Client: The target is a DUF1905 domain-containing protein from Methylophilaceae: MIDINFTFIGKCWLWQGKGTWHFITLPQDKSEEIKFFSDNHFGKRRGWGSVRVSANIGGTIWETSIFPSGSLEAYILPIKAEVRKKQKIVAGDDVEVLLQISI

The starting nanobody is: QVQLVESGGGLVQAGGSLRLSCAASGFTGDIIQNAWFRRAPGKEREFVAYIMEDDGITEYTDSVKGRFTISRDHAKNTVSLQMNSLRPEDTAVYYCAKGELYDDGPQDYWGQGTRVTVSA

Computed backbone of the complex, before any changes:
């Protein structure tokens, strides 16, 4: 089991889909690290794409997944409405995020 | 209710081609990932290919690169897998899978599978 833990600041942005999803883009260097270990650790199911994470914003912790984005060359983290409400996050905000990933 | 239905499987000789299709219905959120997996007799299910719904970026397992192509047909609301230069080791049940962003976060869905048999 490989554990990846780090803190970063990312801008919250609104995804242009039919829902009202908000995302934060992970740093590219961390995204490459996560992809490398995810691809090698999952073995036979390599390449599905999403990775389970524990996210922490301002002390609010929740379990979710990050998704690869080819256009951003990085993973993106969805921020559910409950978390945004508790932490008063809107699109355009810079948000400090702690991620904990067990691969 | 969510349904994924695969079609296009069958018996084909080595070197031949098949095109699989996956029809989706009942999704209420945003689909963000589309994938094909396969399960060979006596083996665990393995990843074959995916395509991201928004930007069309694809990834393939090494053993199928250059032979298989995943694609999305927005007009027909289908995801396809074109399989060329088929080999006996490609024999498997092929499963369509989709990732959806849903009110409570990401959710994955799987089809029932379509059988592909490649004879020598």
């Amino acid at each position: 089991m490989i554990d990846i833990n780090f803190t970063f600041i990312g801008k919250c942005w609104l995804w242009q889909g039919k829902g009202t999803w908000h995302f934060i883009t992970l740093p590219q260097d961390k995204s490459e690290e996560i992809k490398f270990f995810s691809d090698n650790h999952f073995g036979k199911r390599r390449g599905w794409g999403s990775v389970r994470v524990s996210a922490n914003i301002g002390g609010t912790i929740w379990e979710t997944s990050i998704f690869p984005s080819g256009s951003l060359e990085a993973y993106i983290l969805p921020i559910k409405a409950e978390v945004r409400k508790k932490q008063k996050i809107v699109a355009g905000d810079d948000v400090e995020v702690l991620l904990q990933i067990s691969i | 209710q969510v349904q994924l239905v695969e079609s296009g499987g069958g018996l084909v000789q080595a070197g031949g081609s098949l095109r699989l299709s996956c029809a989706a219905s009942g999704f209420t959120g945003d689909i963000i990932q589309n994938a094909w997996f396969r399960r060979a007799p006596g083996k665990e299910r393995e990843f074959v290919a995916y395509i991201m719904e928004d930007d069309g970026i694809t990834e393939y397992t090494d053993s199928v690169k250059g032979r298989f192509t995943i694609s999305r047909d927005h007009a027909k609301n289908t995801v396809s897998l074109q399989m060329n230069s088929l080999r006996p080791e490609d024999t498997a049940v092929y499963y369509c899978a989709k990732g959806e962003l849903y009110d409570d976060g990401p959710q994955d869905y799987w089809g029932q599978g379509t059988r592909v048999t490649v004879s020598a």

Consultant: All structures and binding outcomes here are computed predictions, not measurements.

Client: The first step is G99->V in the binder's CDR3, numbering sequentially along each chain. The glycine only grazes target W48. What happens?

Consultant: Predicted binding is stronger, and this becomes the current lead. Valine rests against target W48 and F67, and binder D108 gains a salt bridge to target R45. A small hydrophobic side chain probably fills space that glycine leaves empty beside the rings.

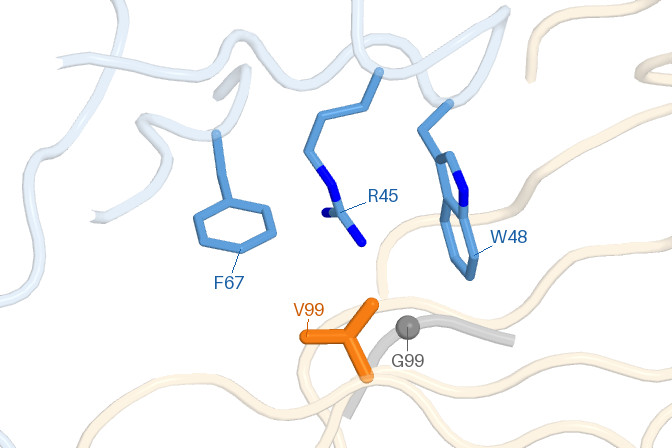
G99->V is shown with the old side chain in gray, the new one in orange and target R45, W48 and F67 in blue. Throughout, dashed lines are the polar contacts of just the one model drawn; only those that persist from model to model count as bonds in the text.

Client: Next come D54->I in CDR2 and L101->F in CDR3. D54 touches target W15, while L101 lies against target W15, W21 and F23.

Consultant: The pair ranks higher, and both are carried forward. I54 contacts target W15 and F23, and F101 meets target W21, F23, F67 and P78. Trading a charge for a hydrocarbon plausibly suits this aromatic surface, but neither substitution can be credited alone.

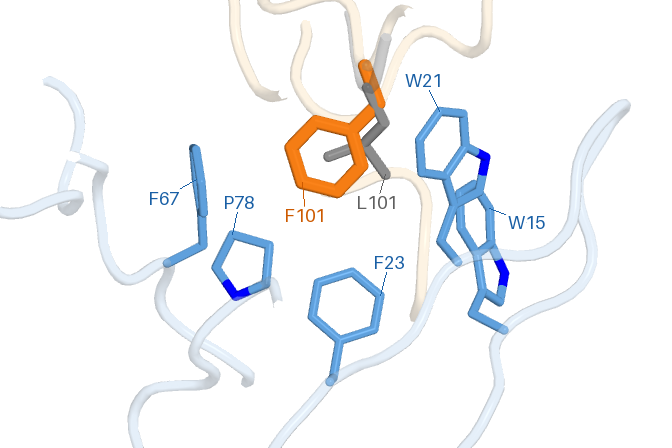
L101->F is shown among target W15, W21, F23, F67 and P78.

Client: What about Y102->S in CDR3, where the tyrosine hardly reaches target W21?

Consultant: Computed binding goes up, so the serine stays. It has just as little contact with W21, but binder D103 gains a backbone hydrogen bond with target A81, and binder P106 meets target P78. The benefit may be indirect, with a smaller residue letting the loop settle.

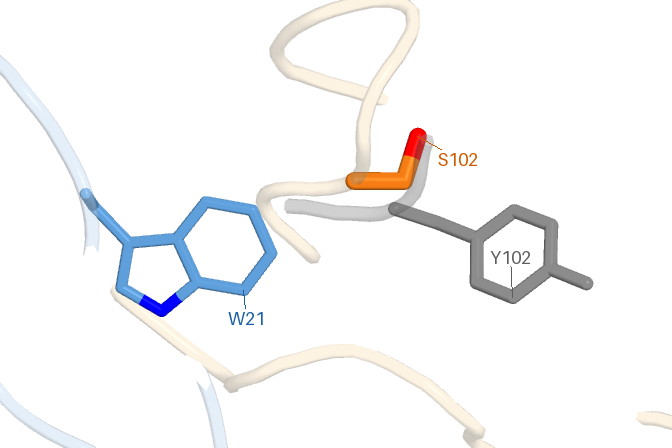
Y102->S appears beside target W21.

Client: Now D30->T in CDR1. The aspartate touches target W15, G17, K18 and W21, and hydrogen-bonds to W21 and the backbone of K18 and G19.

Consultant: It is predicted to bind worse than the current lead. Threonine keeps the bond to target W21 but loses those to the backbone. A carboxylate seems better suited than a hydroxyl to holding this target loop.

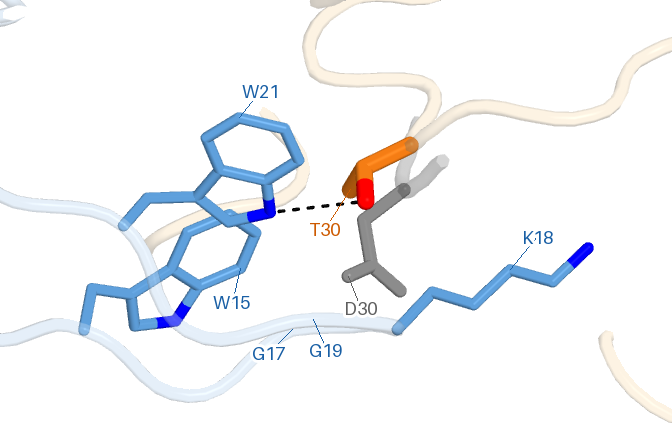
D30->T is drawn with target W15, G17, K18, G19 and W21.

Client: Suppose that same aspartate changes by D30->L, together with G105->E in CDR3, where the glycine just brushes target K80.

Consultant: The predicted effect is strongly negative. E105 forms a salt bridge with target K80, but L30 touches target W15 and W21 without any of the aspartate's hydrogen bonds. Binder D108 also loses its bridge to target R45. The lost polar contacts may outweigh the new one, though either substitution could contribute.

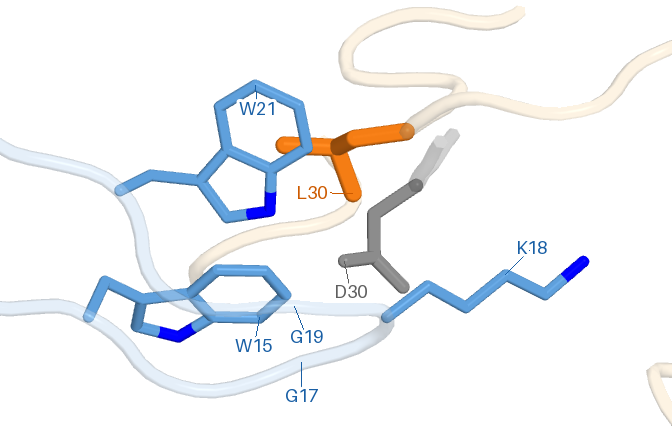
D30->L is shown near target W15, G17, K18, G19 and W21.

Client: How does G29->E fare? This CDR1 glycine hydrogen-bonds through its backbone to target K18 in the starting design.

Consultant: It ranks far below the current lead. The glutamate finds no stable partner on the target, and the bridge from binder D108 to target R45 disappears. Glycine may permit a backbone shape that glutamate cannot easily adopt.

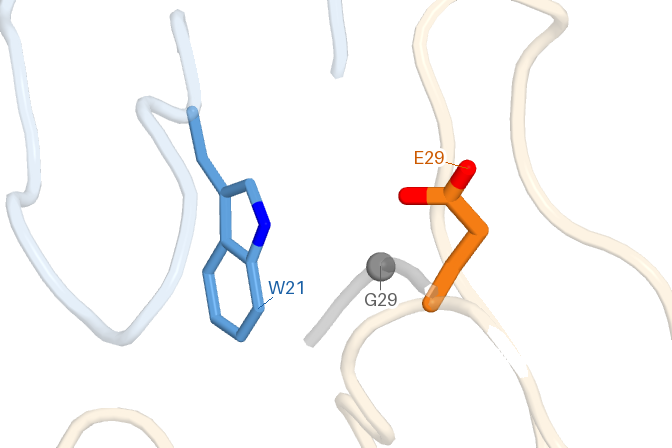
G29->E is pictured with target W21.

Client: Take V99->N with D108->E, both in CDR3. V99 sits against target W48 and F67, and D108 pairs with target R45.

Consultant: Computed binding goes down, and neither is kept. N99 touches the same rings, while E108 gives up the salt bridge to lie against target W48 and hydrogen-bond to it. A polar amide probably suits that aromatic spot less than valine does, but this step cannot separate the substitutions.

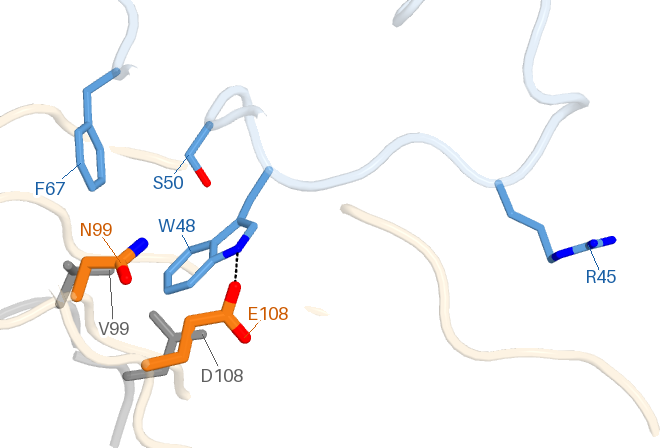
V99->N and D108->E are shown with target R45, W48, S50 and F67.

Client: And E53->L in CDR2? The glutamate makes only marginal contact with target W15.

Consultant: Predicted binding is weaker than for the current lead. Leucine does settle against W15, but binder M52 loses target F67 and binder D108 loses its bridge to target R45. The added hydrophobic contact may come at the cost of fit elsewhere.

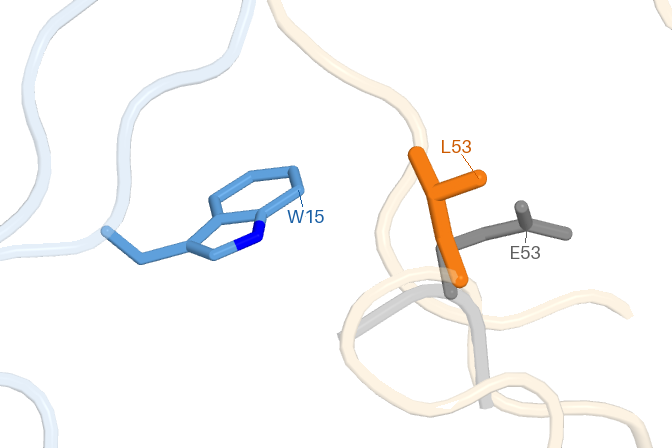
E53->L appears next to target W15.

Client: Also in CDR2 is D55->L. The aspartate hydrogen-bonds to target S69 and S71 and to the backbone of G70 and S71.

Consultant: This ranks lower, so the aspartate stays. Leucine touches target S69 and I76 and makes a backbone hydrogen bond with G70, but its side chain cannot form such bonds. Binder I54 also loses target F23. This patch of hydroxyls and backbone amides appears to favor a compact hydrogen-bond acceptor.

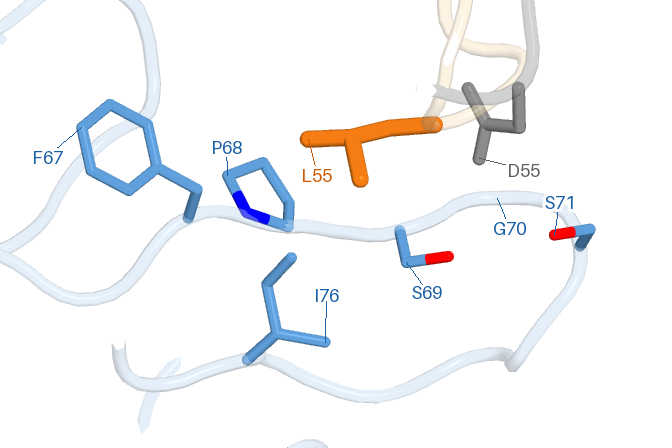
D55->L is drawn with target S69, G70, S71 and I76.

Client: What if CDR3 takes the reversal F101->L plus P106->Y? In the current lead, F101 contacts target W21 and P78, and P106 contacts target F67 and P78.

Consultant: The predicted effect is negative, and the pair is dropped. L101 meets target W15, W21 and F23, while Y106 lies along target T64, S65 and F67 and hydrogen-bonds to S65. These contacts do not explain the decline. Losing proline's rigidity is one possibility, though it is not isolated here.

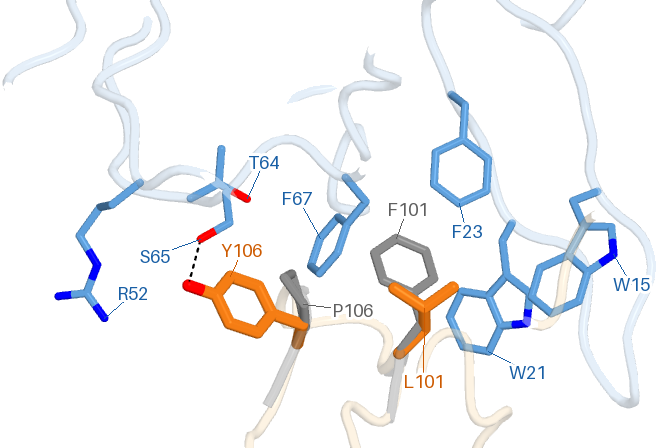
P106->Y and F101->L are shown with target W15, W21, F23, T64, S65 and F67.

Client: Another step pairs F101->L with I57->S in CDR2. F101 again starts against target W21 and P78, and I57 rests on target G70.

Consultant: This design is predicted to bind better and becomes the current lead. S57 hydrogen-bonds to the backbone of target G70, and L101 contacts target W21, F23, F67 and P78. Binder D30 loses its bonds to target K18 and W21 but keeps the one to G19. Serine may suit the exposed backbone better than isoleucine, although the gain belongs to the pair.

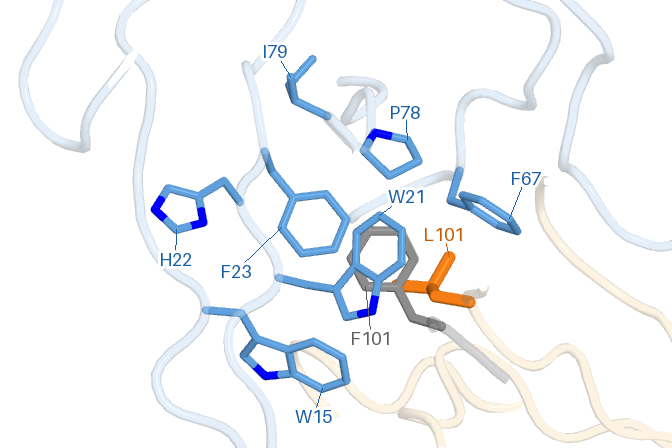
F101->L is pictured among target W15, W21, F23, F67 and P78.

Client: Consider Q33->Y in CDR1 with D55->Q. Q33 lies against target W48 and hydrogen-bonds to its backbone, and D55 has its bonds to target S69, G70 and S71.

Consultant: Computed binding goes down sharply, and the binder shifts on the target. Y33 keeps the contacts with W48. Q55 still bonds to target S69 and S71 and touches L72, but loses the bonds to the backbone. Either larger side chain could be displacing the binder, and neither is kept.

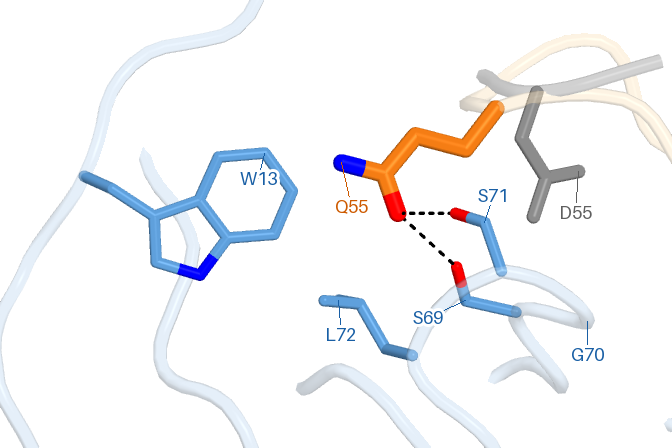
D55->Q is shown with target W13, S69, G70, S71 and L72.

Client: What does D108->E do by itself, given the aspartate's salt bridge to target R45?

Consultant: Predicted binding is about the same, and the current lead stands. Glutamate instead touches and hydrogen-bonds to target W48, apparently an even trade. That suggests V99->N is the costly half of the earlier pair, although the surrounding sequence differs.

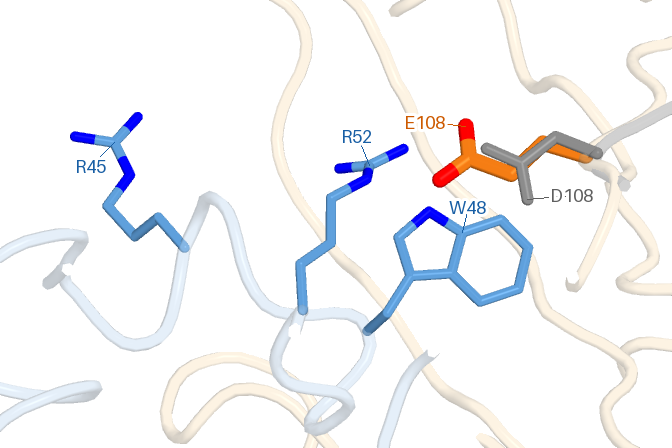
D108->E is drawn with target R45, W48 and R52.

Client: Then I32->Y in CDR1, where isoleucine nestles among target W15, F23 and F67?

Consultant: It is predicted to bind much worse than the current lead. Tyrosine touches the same residues, but binder L101 loses target F23. The likely problem is crowding, with a large ring in a space that suits isoleucine.

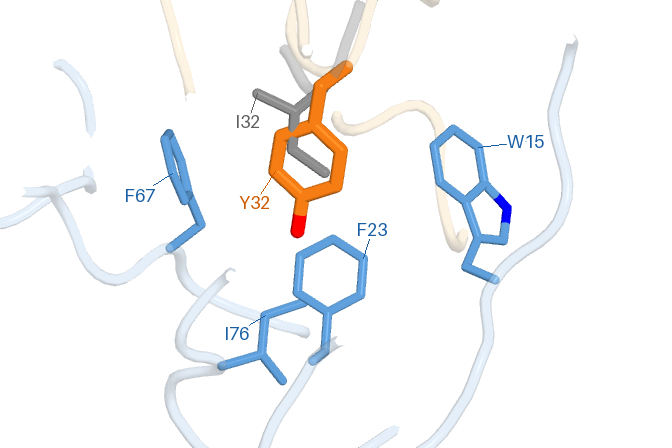
I32->Y appears among target W15, F23, F67 and I76.

Client: How about I32->L together with D30->T? I32 has those aromatic neighbors, and D30 now touches target W15 and W21 and bonds to the backbone of G19.

Consultant: The combination ranks lower and is set aside. L32 keeps the same partners, but T30 retains only target W15, and binder L101 loses target F23 and F67. Since D30->T is already unfavorable alone in an earlier lead, the leucine's share is unclear.

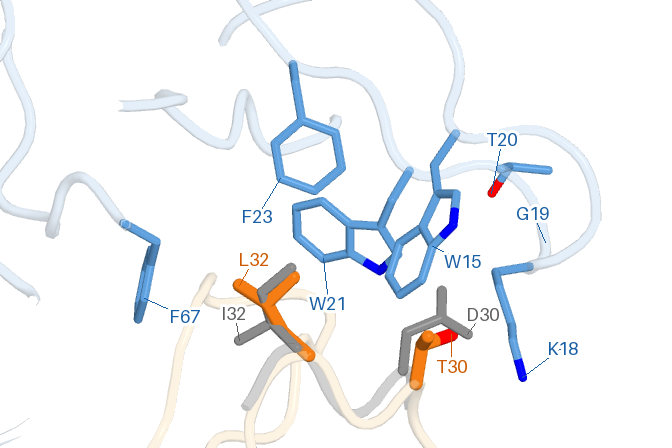
D30->T and I32->L are shown with target W15, G19, W21, F23 and F67.

Client: Next are Q33->W and I54->L. Q33 holds the backbone of target W48, and I54 contacts target W13, W15, F23 and I76.

Consultant: Predicted binding is much weaker, so the current lead is unchanged. W33 touches target G49 and F67 without the hydrogen bond, and L54 reaches only target W13 and W15. Binder A35 also loses target W48. Added bulk at 33 and altered branching at 54 may both spoil the fit.

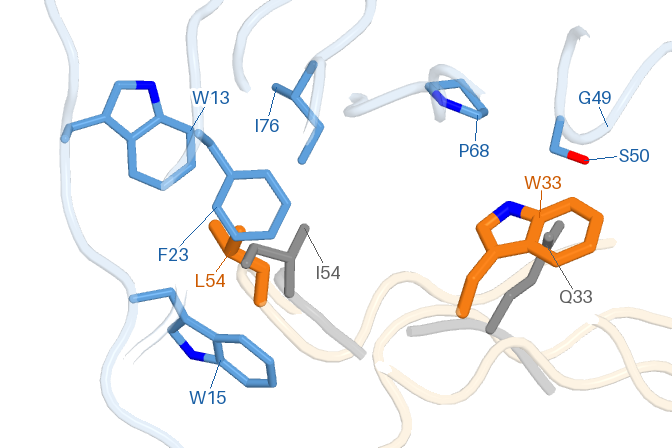
I54->L and Q33->W are drawn with target W13, W15, F23, G49 and I76.

Client: What follows from Y50->W in CDR2? The tyrosine leans on target W48 and P68.

Consultant: Computed binding is essentially unchanged, and tyrosine stays. Tryptophan keeps those contacts and adds hydrogen bonds to the backbone of target G47 and W48. The site seems to accept either ring, and the contacts do not show why the extra bonds bring no gain.

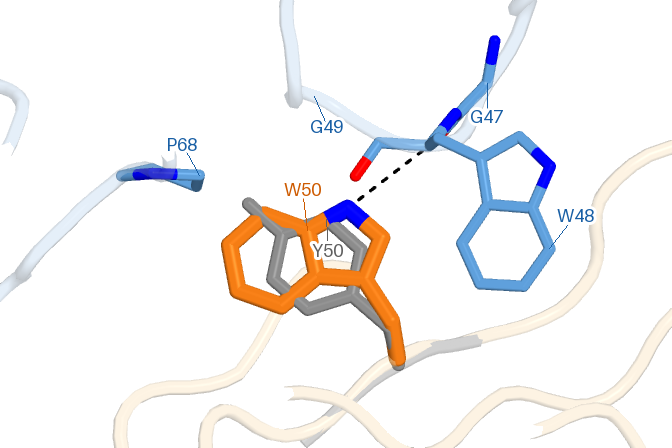
Y50->W is pictured with target G47, W48, G49 and P68.

Client: In CDR3, K98->E comes with L101->D. K98 scarcely meets target W48, while L101 lies against target W21, F23, F67 and P78.

Consultant: This ranks far below the current lead. E98 remains peripheral, D101 only skims target T20 and W21, and binder D30 loses its bond to target G19. A charge in place of leucine on a hydrophobic patch is the likeliest cause, though the charge reversal at 98 may contribute.

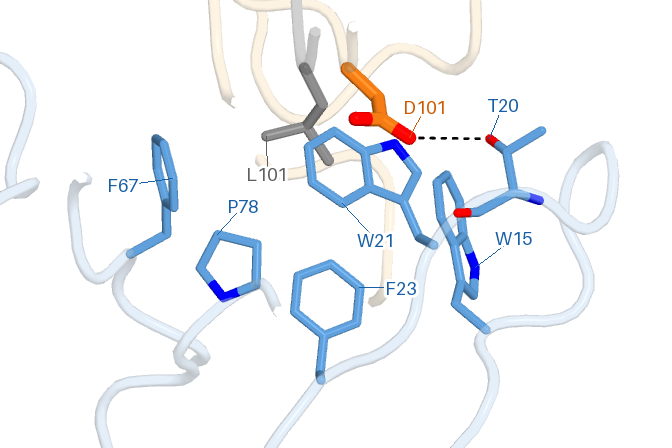
L101->D is shown with target T20, W21, F23, F67 and P78.

Client: And V99->Y, replacing the valine that sits against target W48 and F67?

Consultant: The predicted effect is negative, so valine stays. Tyrosine keeps those neighbors and also touches and hydrogen-bonds to target R45. The contacts alone do not account for the result, but the ring may be too large for the space.

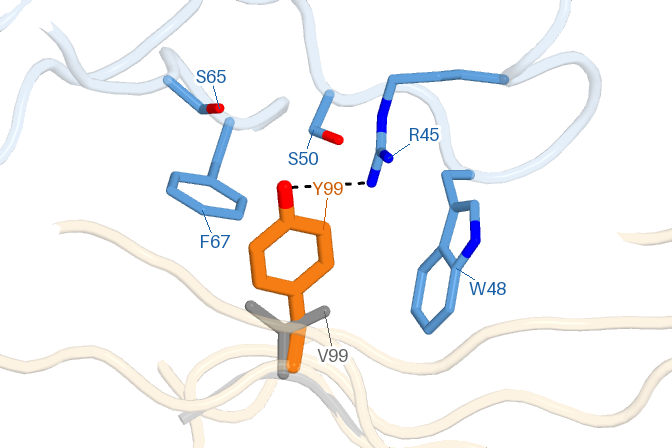
V99->Y appears with target R45, W48 and F67.

Client: Which design is best overall?

Consultant: It is the lead carrying D54->I, I57->S, G99->V and Y102->S, with position 101 back at leucine. It is predicted to bind far better than the start, and its interface is modelled with confidence. Its sequence is: QVQLVESGGGLVQAGGSLRLSCAASGFTGDIIQNAWFRRAPGKEREFVAYIMEIDGSTEYTDSVKGRFTISRDHAKNTVSLQMNSLRPEDTAVYYCAKVELSDDGPQDYWGQGTRVTVSA

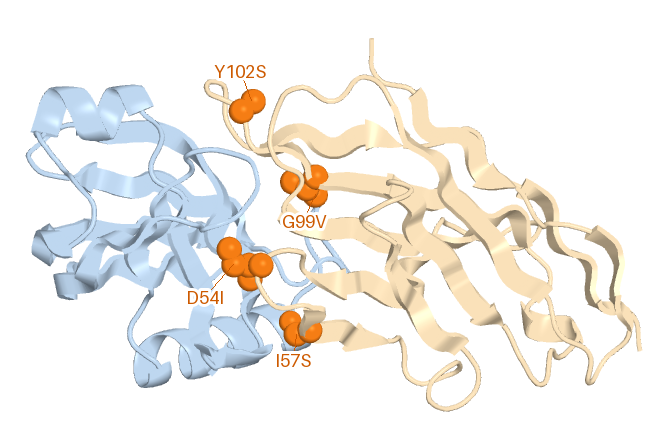
The whole complex is shown with the target in pale blue, the binder in pale orange and side chains that differ from the start as orange spheres.

Client: So what does this target want from a binder?

Consultant: The predictions favor well-fitted hydrophobic side chains against the target's aromatic residues. Binder I32 and I54 cover the area around target W15 and F23, V99 sits by target W48 and F67, and leucine or phenylalanine at 101 meets target W21 and P78. Binder A35, F37, A97, W110 and an aromatic residue at 50 surround target W48.

Around that core, they favor compact polar groups that reach the target's backbone: binder D30 to target G19, Q33 to target W48, and D55 and S57 to target G70. They also favor glycine at binder position 29 and serine over tyrosine at 102, while 108 accepts either acidic residue.

They disfavor tyrosine at 32 or 99 and replacing the aspartates at 30 or 55. Paired substitutions also suggest avoiding large rings at 33, an amide at 99 and a charge at 101. An extra hydrogen bond or salt bridge does not reliably strengthen predicted binding, especially when existing contacts are lost along the way.